# Mutating a minibinder against a Chitinivorax DUF3467 protein

The target is a DUF3467 domain-containing protein from Chitinivorax, or possibly one domain of it.

Target sequence: MEPKSKSNPAGTFETDRRERRYANHLQVGYNHAEFLLDFGQLYEDSTGPLIHTRLVTGPEQLKAMTQLMQRCVEEYEDKYGLIDSPLEH

The starting 91-residue minibinder: GEKLDVVVDVRLRLVEKGKLIFVKLRLFARDKNTGKPLSGSFPDLVIVFVVPKSFSKERILKIIEFTVKDAVRDMLGTDDVNIEIKIKEEN

Predicted starting complex, target first:
């Protein structure tokens, strides 16, 4: 049993640097200068996603992060088998 | 003082791929009273997310309205704003 965290809207939660937060939803925003990554949870019965983590980064850094994540997914699949992809049918 | 009044013109694109719907929003925010774009980088903001294919369009539109309002409040640094959203779907 985990009591409710002290954070009641996303973004007001005090962050312990060792605490991990679950995310099943990502919103990627951008303009000419920067990228915004909003991680959170989308529940069936909510009016919208509950964003708990908001990051800003530059285009070059986002490109590097995307390549890293893709490489890790490929290595995971090589070791543990293919992940069902919701993008492929 | 009085709340800032903002109009956000949203250009919406929905793309089904696999079990997902990709939702792409282009946001163009302007001061309702003057009609001028809000300053800085905000007037040309793009937001992209995915939802399950099973979501109805009504549900998706509610998420979009929530997302746009949240984005405006975040970029302005205040919740003290009146936000009108105008959505136009692109092909």
């Amino acid at each position: 049993m985990e009591p409710k965290s002290k954070s009641n809207p996303a973004g007001t939660f005090e962050t312990d640097r060792r605490e991990r937060r679950y995310a099943n939803h990502l919103q990627v925003g951008y303009n000419h200068a920067e990228f915004l990554l909003d991680f959170g949870q989308l529940y069936e019965d909510s009016t919208g996603p509950l964003i708990h983590t908001r990051l800003v980064t530059g285009p070059e850094q986002l490109k590097a992060m995307t390549q890293l994540m893709q490489r890790c997914v490929e290595e995971y699949e090589d070791k543990y088998g293919l992940i069902d992809s919701p993008l492929e049918h | 003082g009085e709340k800032l009044d903002v109009v956000v013109d949203v250009r919406l694109r929905l793309v089904e791929k696999g079990k997902l719907i990709f939702v792409k929003l282009r946001l163009f925010a302007r001061d309702k009273n003057t009609g001028k774009p809000l300053s800085g980088s905000f007037p040309d903001l793009v937001i992209v997310f995915v939802v399950p294919k099973s979501f109805s369009k009504e549900r998706i539109l509610k998420i979009i309205e929530f997302t746009v309002k949240d984005a405006v409040r975040d970029m302005l640094g205040t919740d003290d704003v009146n936000i009108e959203i105008k959505i136009k779907e692109e092909n």

The site spans the target's strand from His25 to Asn31, neighboring Leu36, Asp38 and Arg54, a loop from Leu42 to Pro49, and a tail around Pro86. Every structure and binding outcome here comes from computational prediction, not measurement. Each variant mutates the incumbent, the best binder so far, and is compared with it.

## Ile47→Tyr

With Ile47→Tyr, in the binder's third strand, predicted affinity is essentially unchanged. Isoleucine only grazes the target, whereas tyrosine rests against its Gln27, Gly29 and Leu36 and hydrogen-bonds to Asp38. Binder Asp74 meanwhile loses its salt bridge to target Arg54, perhaps offsetting the gain. Ile47 stays.

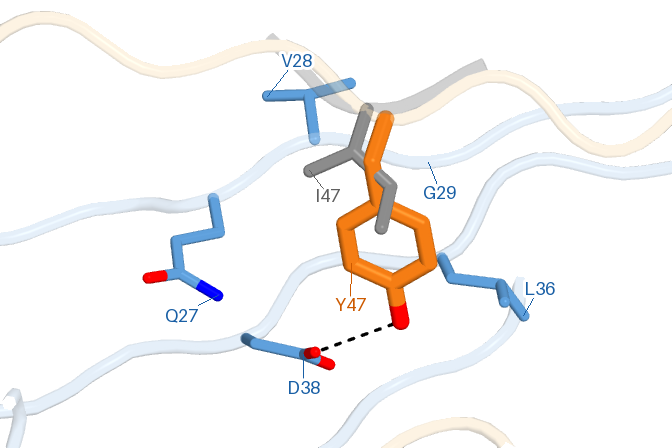
Ile47→Tyr near Gln27, Gly29, Leu36 and Asp38, with the old side chain gray, the new one orange and target residues blue. Here and below, any dashes link polar atoms that lie close in one sampled model; the text goes by what most predictions agree on, which may be fewer bonds.

## Thr67→Asp

Thr67→Asp, in the binder's first helix, ranks far lower and is dropped. Threonine nestles against target Gln27 and hydrogen-bonds to it. With aspartate the complex cannot be placed reliably, so any explanation is tentative, but a partly buried charge could be costly here.

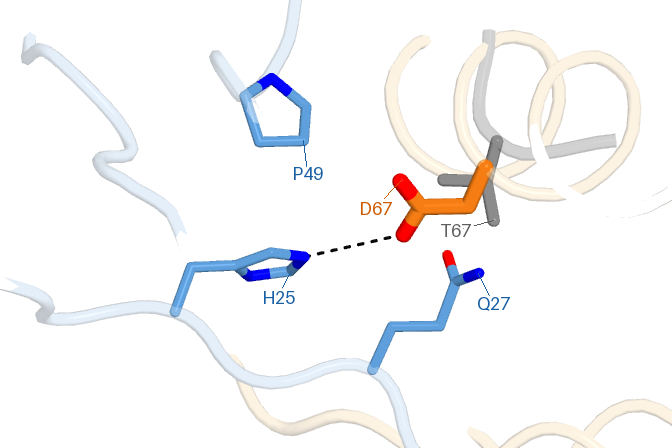
Thr67→Asp with target His25, Gln27 and Pro49.

## Phe42→Glu

The loop mutation Phe42→Glu improves the modelled interface and gives a new incumbent. Neither side chain consistently touches the target. Binder Leu45 gains contact with target Gly29 while binder Asp74 loses packing against target Arg54, but these shifts do not clearly explain the result.

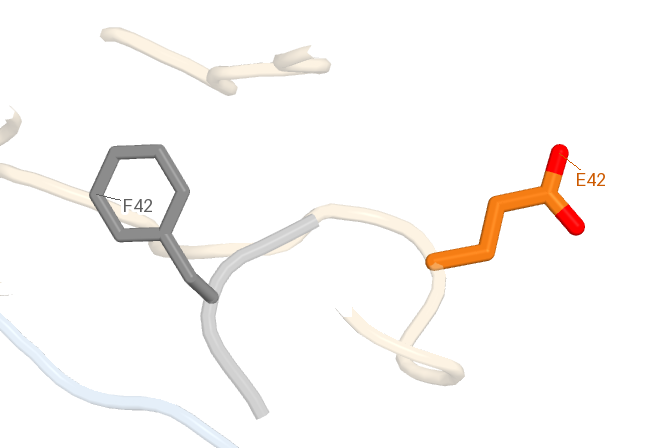
Phe42→Glu, with the old binder overlaid on the new pose and no target residue close enough to draw.

## Val50→Phe

Val50→Phe, in the third strand, increases predicted affinity and is carried forward. Valine merely brushes target His25, but the longer aromatic side chain reaches Leu87 in the target's tail. Covering that hydrophobic residue plausibly helps. Binder Val48 also settles against target Val28, although binder Ile63 leaves target Leu42.

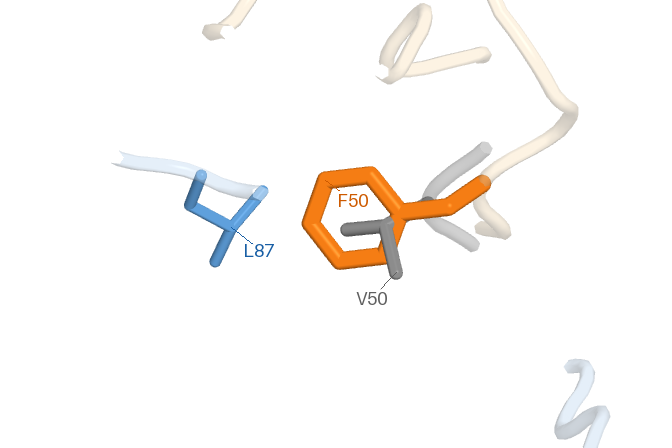
Val50→Phe beside target Leu87.

## Gly18→Ala, Leu20→Ile, Pro52→Leu and Ile63→Arg

Combining Gly18→Ala, Leu20→Ile, Pro52→Leu and Ile63→Arg lowers predicted affinity, so the incumbent stands. Arg63 hydrogen-bonds from the helix to target His25 and Gln27, Leu52 adds target Tyr43, and Ala18 meets target Pro86. However, Ile20 no longer covers target Leu87, and binder Lys19 loses its backbone hydrogen bond to target Pro86. A loosened tail may outweigh the additions, though no single mutation can be blamed.

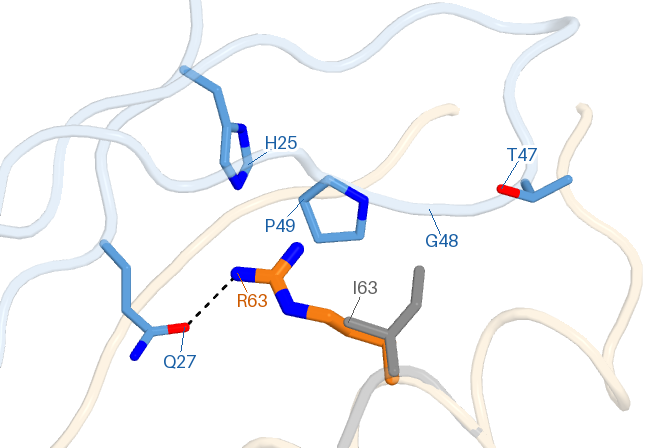
Ile63→Arg among target His25, Gln27, Thr47, Gly48 and Pro49.

## Asp70→Gln

Asp70→Gln, in the helix, ranks about level and is not adopted. Aspartate forms a salt bridge with target Arg54 but also lies near the target's negative Asp38. Neutral glutamine gives up both attraction and repulsion, which may roughly cancel.

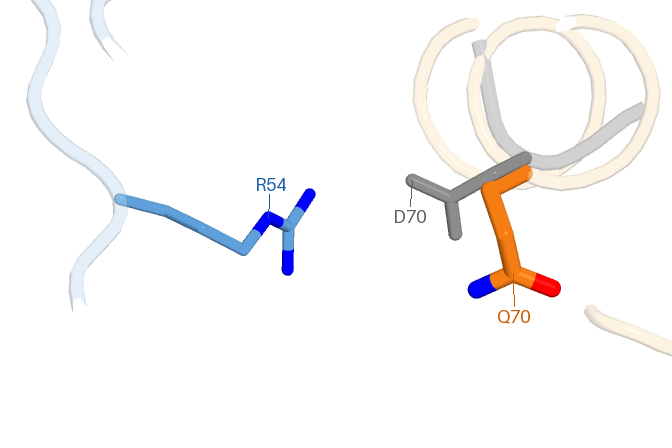
Asp70→Gln with target Arg54.

## Phe49→Ala

The modelled interface deteriorates with Phe49→Ala, and the binder keeps Phe49. From the third strand, its ring lies across target His25 and Gln27, while alanine reaches only Gln27. Even polar side chains offer surfaces to pack against, and a methyl group probably covers too little.

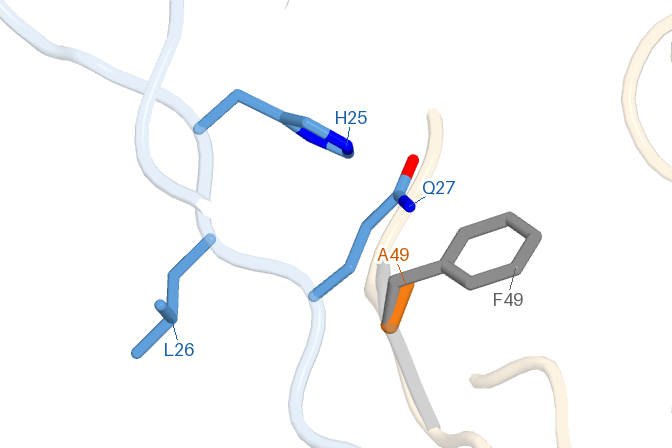
Phe49→Ala against target His25, Leu26 and Gln27.

## Leu20→Tyr, Ile47→Leu, Phe55→Ile and Arg59→Leu

Predicted affinity is much lower with Leu20→Tyr, Ile47→Leu, Phe55→Ile and Arg59→Leu, and all are discarded. Tyr20 and Leu47 largely reproduce the old contacts. Ile55, however, loses target Leu42, and Leu59 cannot donate the hydrogen bonds that arginine makes from the helix to the backbone of target Glu44 and Ser46. A weaker hold on this loop is a likely cause, though the mutations are not separated.

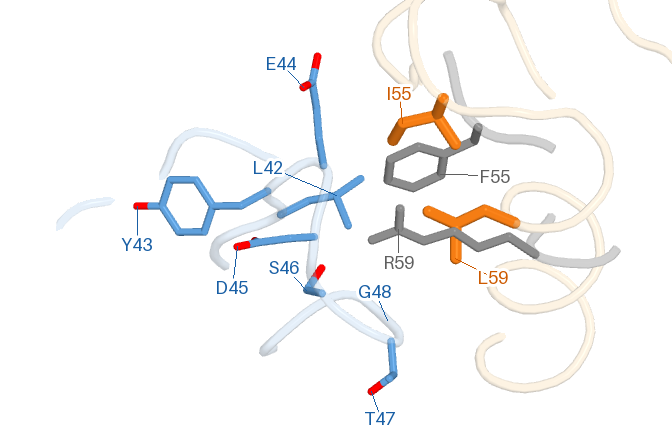
Arg59→Leu and Phe55→Ile along the target stretch from Leu42 to Gly48.

## Leu45→Ile, Ile47→Lys, Val48→Thr and Phe55→Met

The variant carrying Leu45→Ile, Ile47→Lys, Val48→Thr and Phe55→Met ranks lower and is set aside. Lys47 gains a salt bridge to target Asp38, and Thr48 adds a hydrogen bond to the backbone of target Val28. Yet Ile45 withdraws from target Gly29 and Tyr30, and Met55 hardly reaches target Leu42. The new polar bonds apparently fail to repay the lost packing.

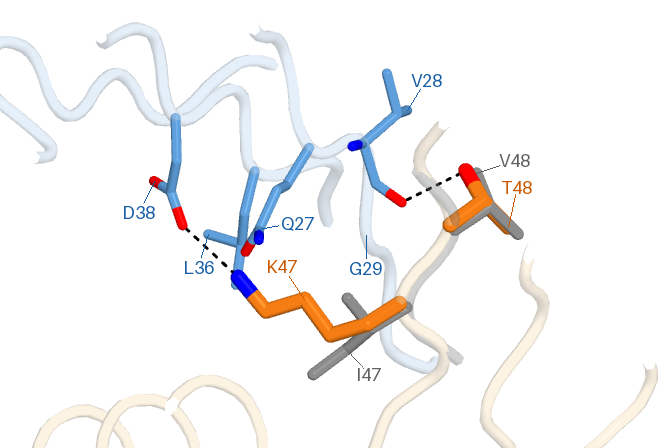
Val48→Thr and Ile47→Lys near target Gln27, Val28, Gly29, Leu36 and Asp38.

## Gly18→Phe, Leu20→Phe, Ser41→Val and Val46→Met

Together, Gly18→Phe, Leu20→Phe, Ser41→Val and Val46→Met decrease predicted affinity, leaving the incumbent in place. Phe18 spreads over the target's tail from Pro86 to His89, Val41 meets target His32, and Phe20 and Met46 preserve their predecessors' contacts. Binder Val48 loses packing with target Val28, but otherwise the contacts offer little explanation.

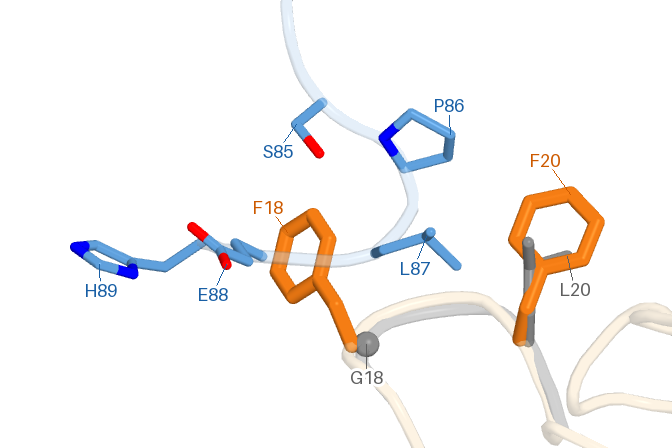
Gly18→Phe and Leu20→Phe beside the target stretch from Ser85 to His89.

## Phe55→Asp

Phe55→Asp, in the loop before the helix, ranks lower and is rejected. Phenylalanine leans on target Leu42 and Glu44, while aspartate makes no lasting contact. A short, negative side chain seems poorly suited to a hydrophobic leucine and an acidic neighbor.

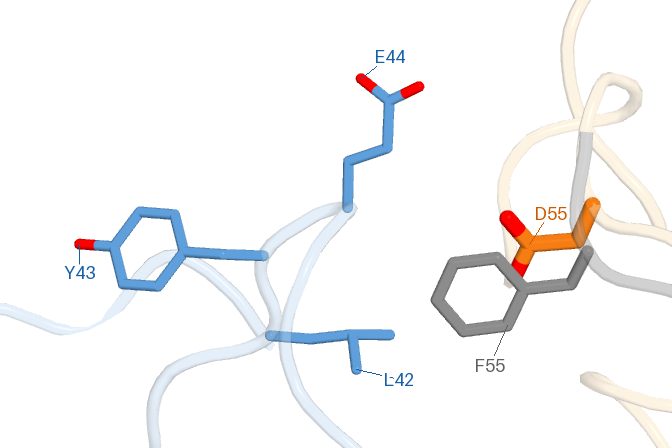
Phe55→Asp facing target Leu42, Tyr43 and Glu44.

## Leu45→Met

Leu45→Met leaves predicted affinity about where it was, so leucine remains. This third-strand position trades target Gly29 and Tyr30 for Leu36, suggesting that one hydrophobic contact can substitute for another here.

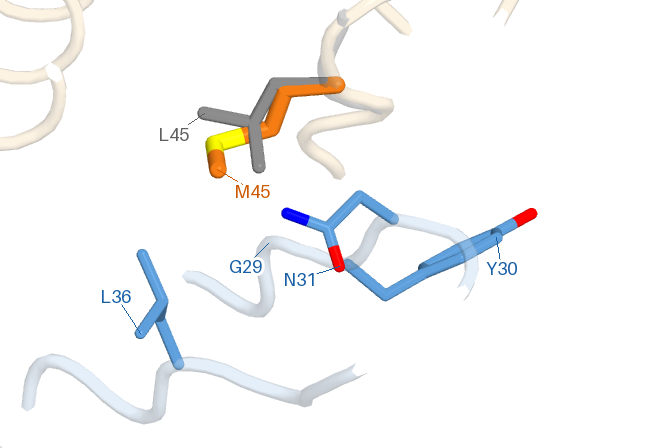
Leu45→Met near target Gly29, Tyr30, Asn31 and Leu36.

## Glu2→Leu, Asp5→Pro, Val48→Glu and Arg59→Lys

With Glu2→Leu, Asp5→Pro, Val48→Glu and Arg59→Lys, predicted affinity is higher, and all four enter the incumbent. Glu48 retains the backbone pairing with target Val28, exchanging packing there for a hydrogen bond to target Tyr30. Lys59 still donates hydrogen bonds to the backbone of target Glu44 and Ser46, and now also lies against Thr47. Binder positions 2 and 5 make no persistent target contact before or after. The added interactions may help, but credit belongs to the set.

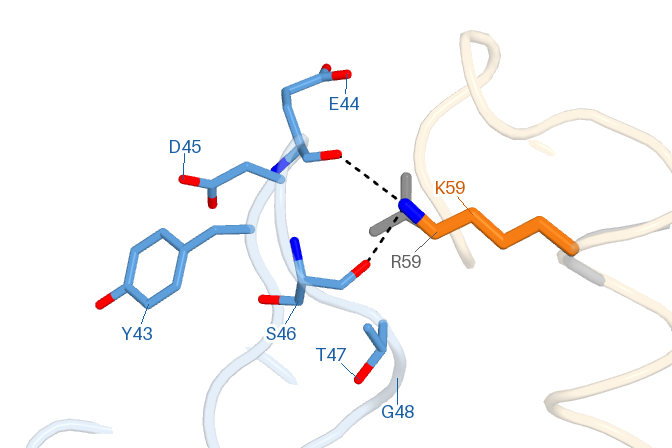
Arg59→Lys beside the target stretch from Tyr43 to Gly48.

## Ile64→Val

Ile64→Val makes no real difference to the ranking and is not retained. Neither version of this helix residue engages the target, so removing a carbon probably leaves the interface undisturbed.

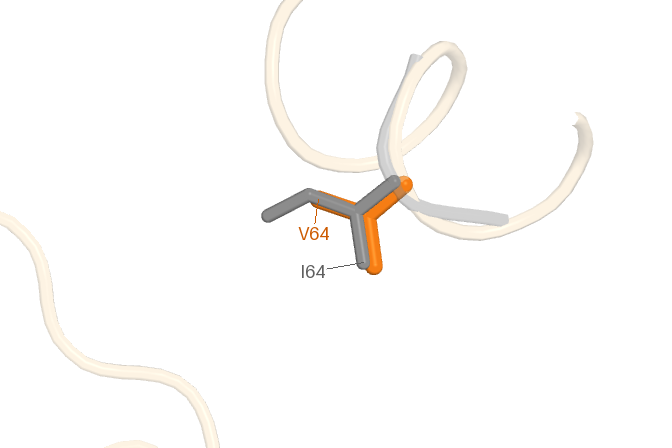
Ile64→Val, with no target residue near enough to show.

## Ser41→Gly, Leu45→Met, Phe50→Met and Pro52→Lys

The modelled interface deteriorates sharply under Ser41→Gly, Leu45→Met, Phe50→Met and Pro52→Lys, and the incumbent stays. Gly41 loses serine's hydrogen bond to target His32, and Met45 keeps only target Leu36. Met50 gives up target Leu87 and a backbone hydrogen bond to His25, while Lys52 loses proline's fit against target Leu42 and Glu44. Since Leu45→Met was neutral in an earlier incumbent, the other mutations or their combination are likelier causes.

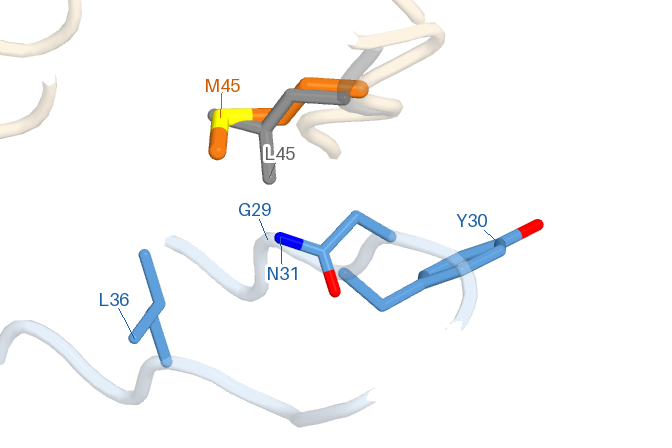
Leu45→Met, from the combined variant, with target Gly29, Tyr30, Asn31 and Leu36.

## Leu20→Ile

On its own, Leu20→Ile in the second strand decreases predicted affinity and is dropped. Both isomers touch target Pro86 and Leu87, but binder Pro52, Lys59 and Ile63 each lose a contact with the target's loop. Isoleucine branches closer to the backbone, which may nudge the whole pose.

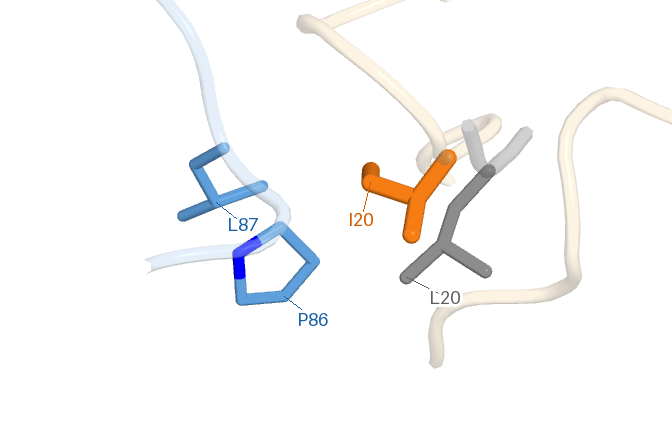
Leu20→Ile against target Pro86 and Leu87.

## Asp74→Glu

Predicted affinity holds steady with Asp74→Glu, so aspartate stays. Either acid forms a salt bridge from the helix to target Arg54, whose flexible side chain can presumably accommodate both lengths.

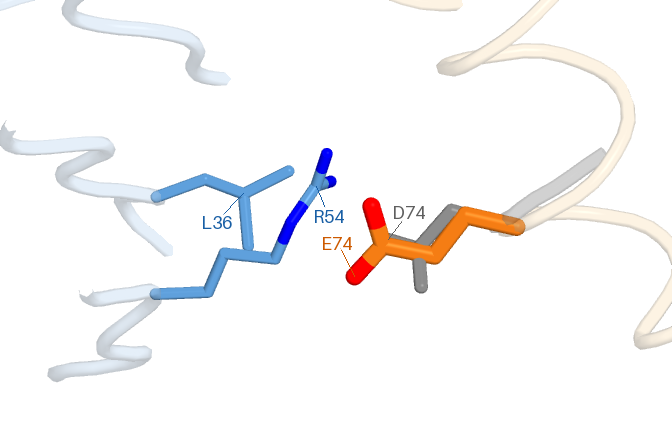
Asp74→Glu with target Leu36 and Arg54.

## Phe50→Leu

Phe50→Leu ranks lower and is not kept. Leucine only skims target Leu87 and loses the backbone hydrogen bond to target His25. Binder Glu48, Val51 and Pro52 also shed contacts. As with valine and methionine, being hydrophobic appears insufficient without the ring's reach and shape.

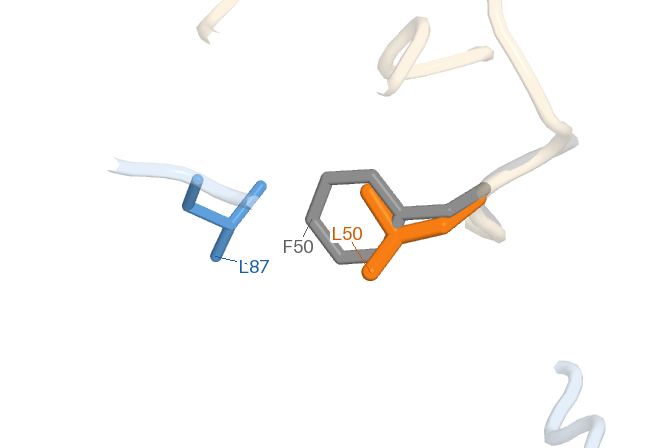
Phe50→Leu beside target Leu87.

## What the predictions favor

The best design carries Glu2→Leu, Asp5→Pro, Phe42→Glu, Val48→Glu, Val50→Phe and Arg59→Lys. It ranks far higher than the start, with a confidently predicted interface.

Final sequence: GLKLPVVVDVRLRLVEKGKLIFVKLRLFARDKNTGKPLSGSEPDLVIEFFVPKSFSKEKILKIIEFTVKDAVRDMLGTDDVNIEIKIKEEN

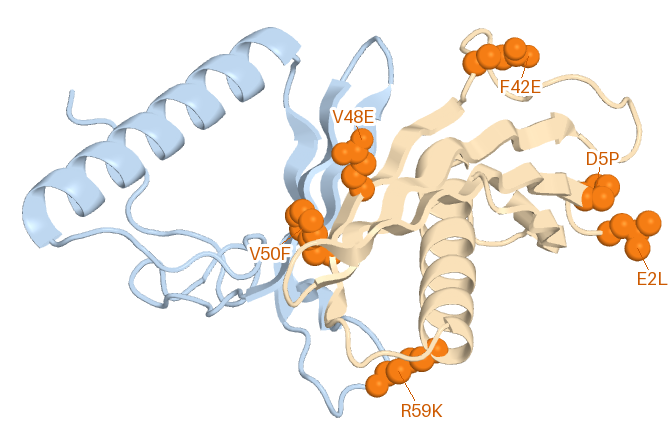
The final complex, with the target pale blue, the binder pale orange and side chains that differ from the start as orange spheres.

The modelled interface centers on strand pairing, with binder Val46 and Glu48 bonded backbone to backbone with target Tyr30 and Val28. Beside them, the predictions favor aromatic rings: binder Phe49 over target His25 and Gln27, and binder Phe50 on target Leu87. Binder position 20 prefers leucine to isoleucine against the target's tail, while position 45 accepts leucine or methionine.

The target's loop appears to want a bulky hydrophobe such as binder Phe55 on its Leu42, and a hydrogen-bond donor such as binder Lys59 for its backbone, though the latter rests only on combined mutations. Near target Arg54 there is more freedom: binder position 74 takes either acid, and position 70 tolerates glutamine.

The predictions argue against shrinking the binder's rings at 49 and 50, placing aspartate at 55 or 67, and sacrificing existing packing for extra polar bonds.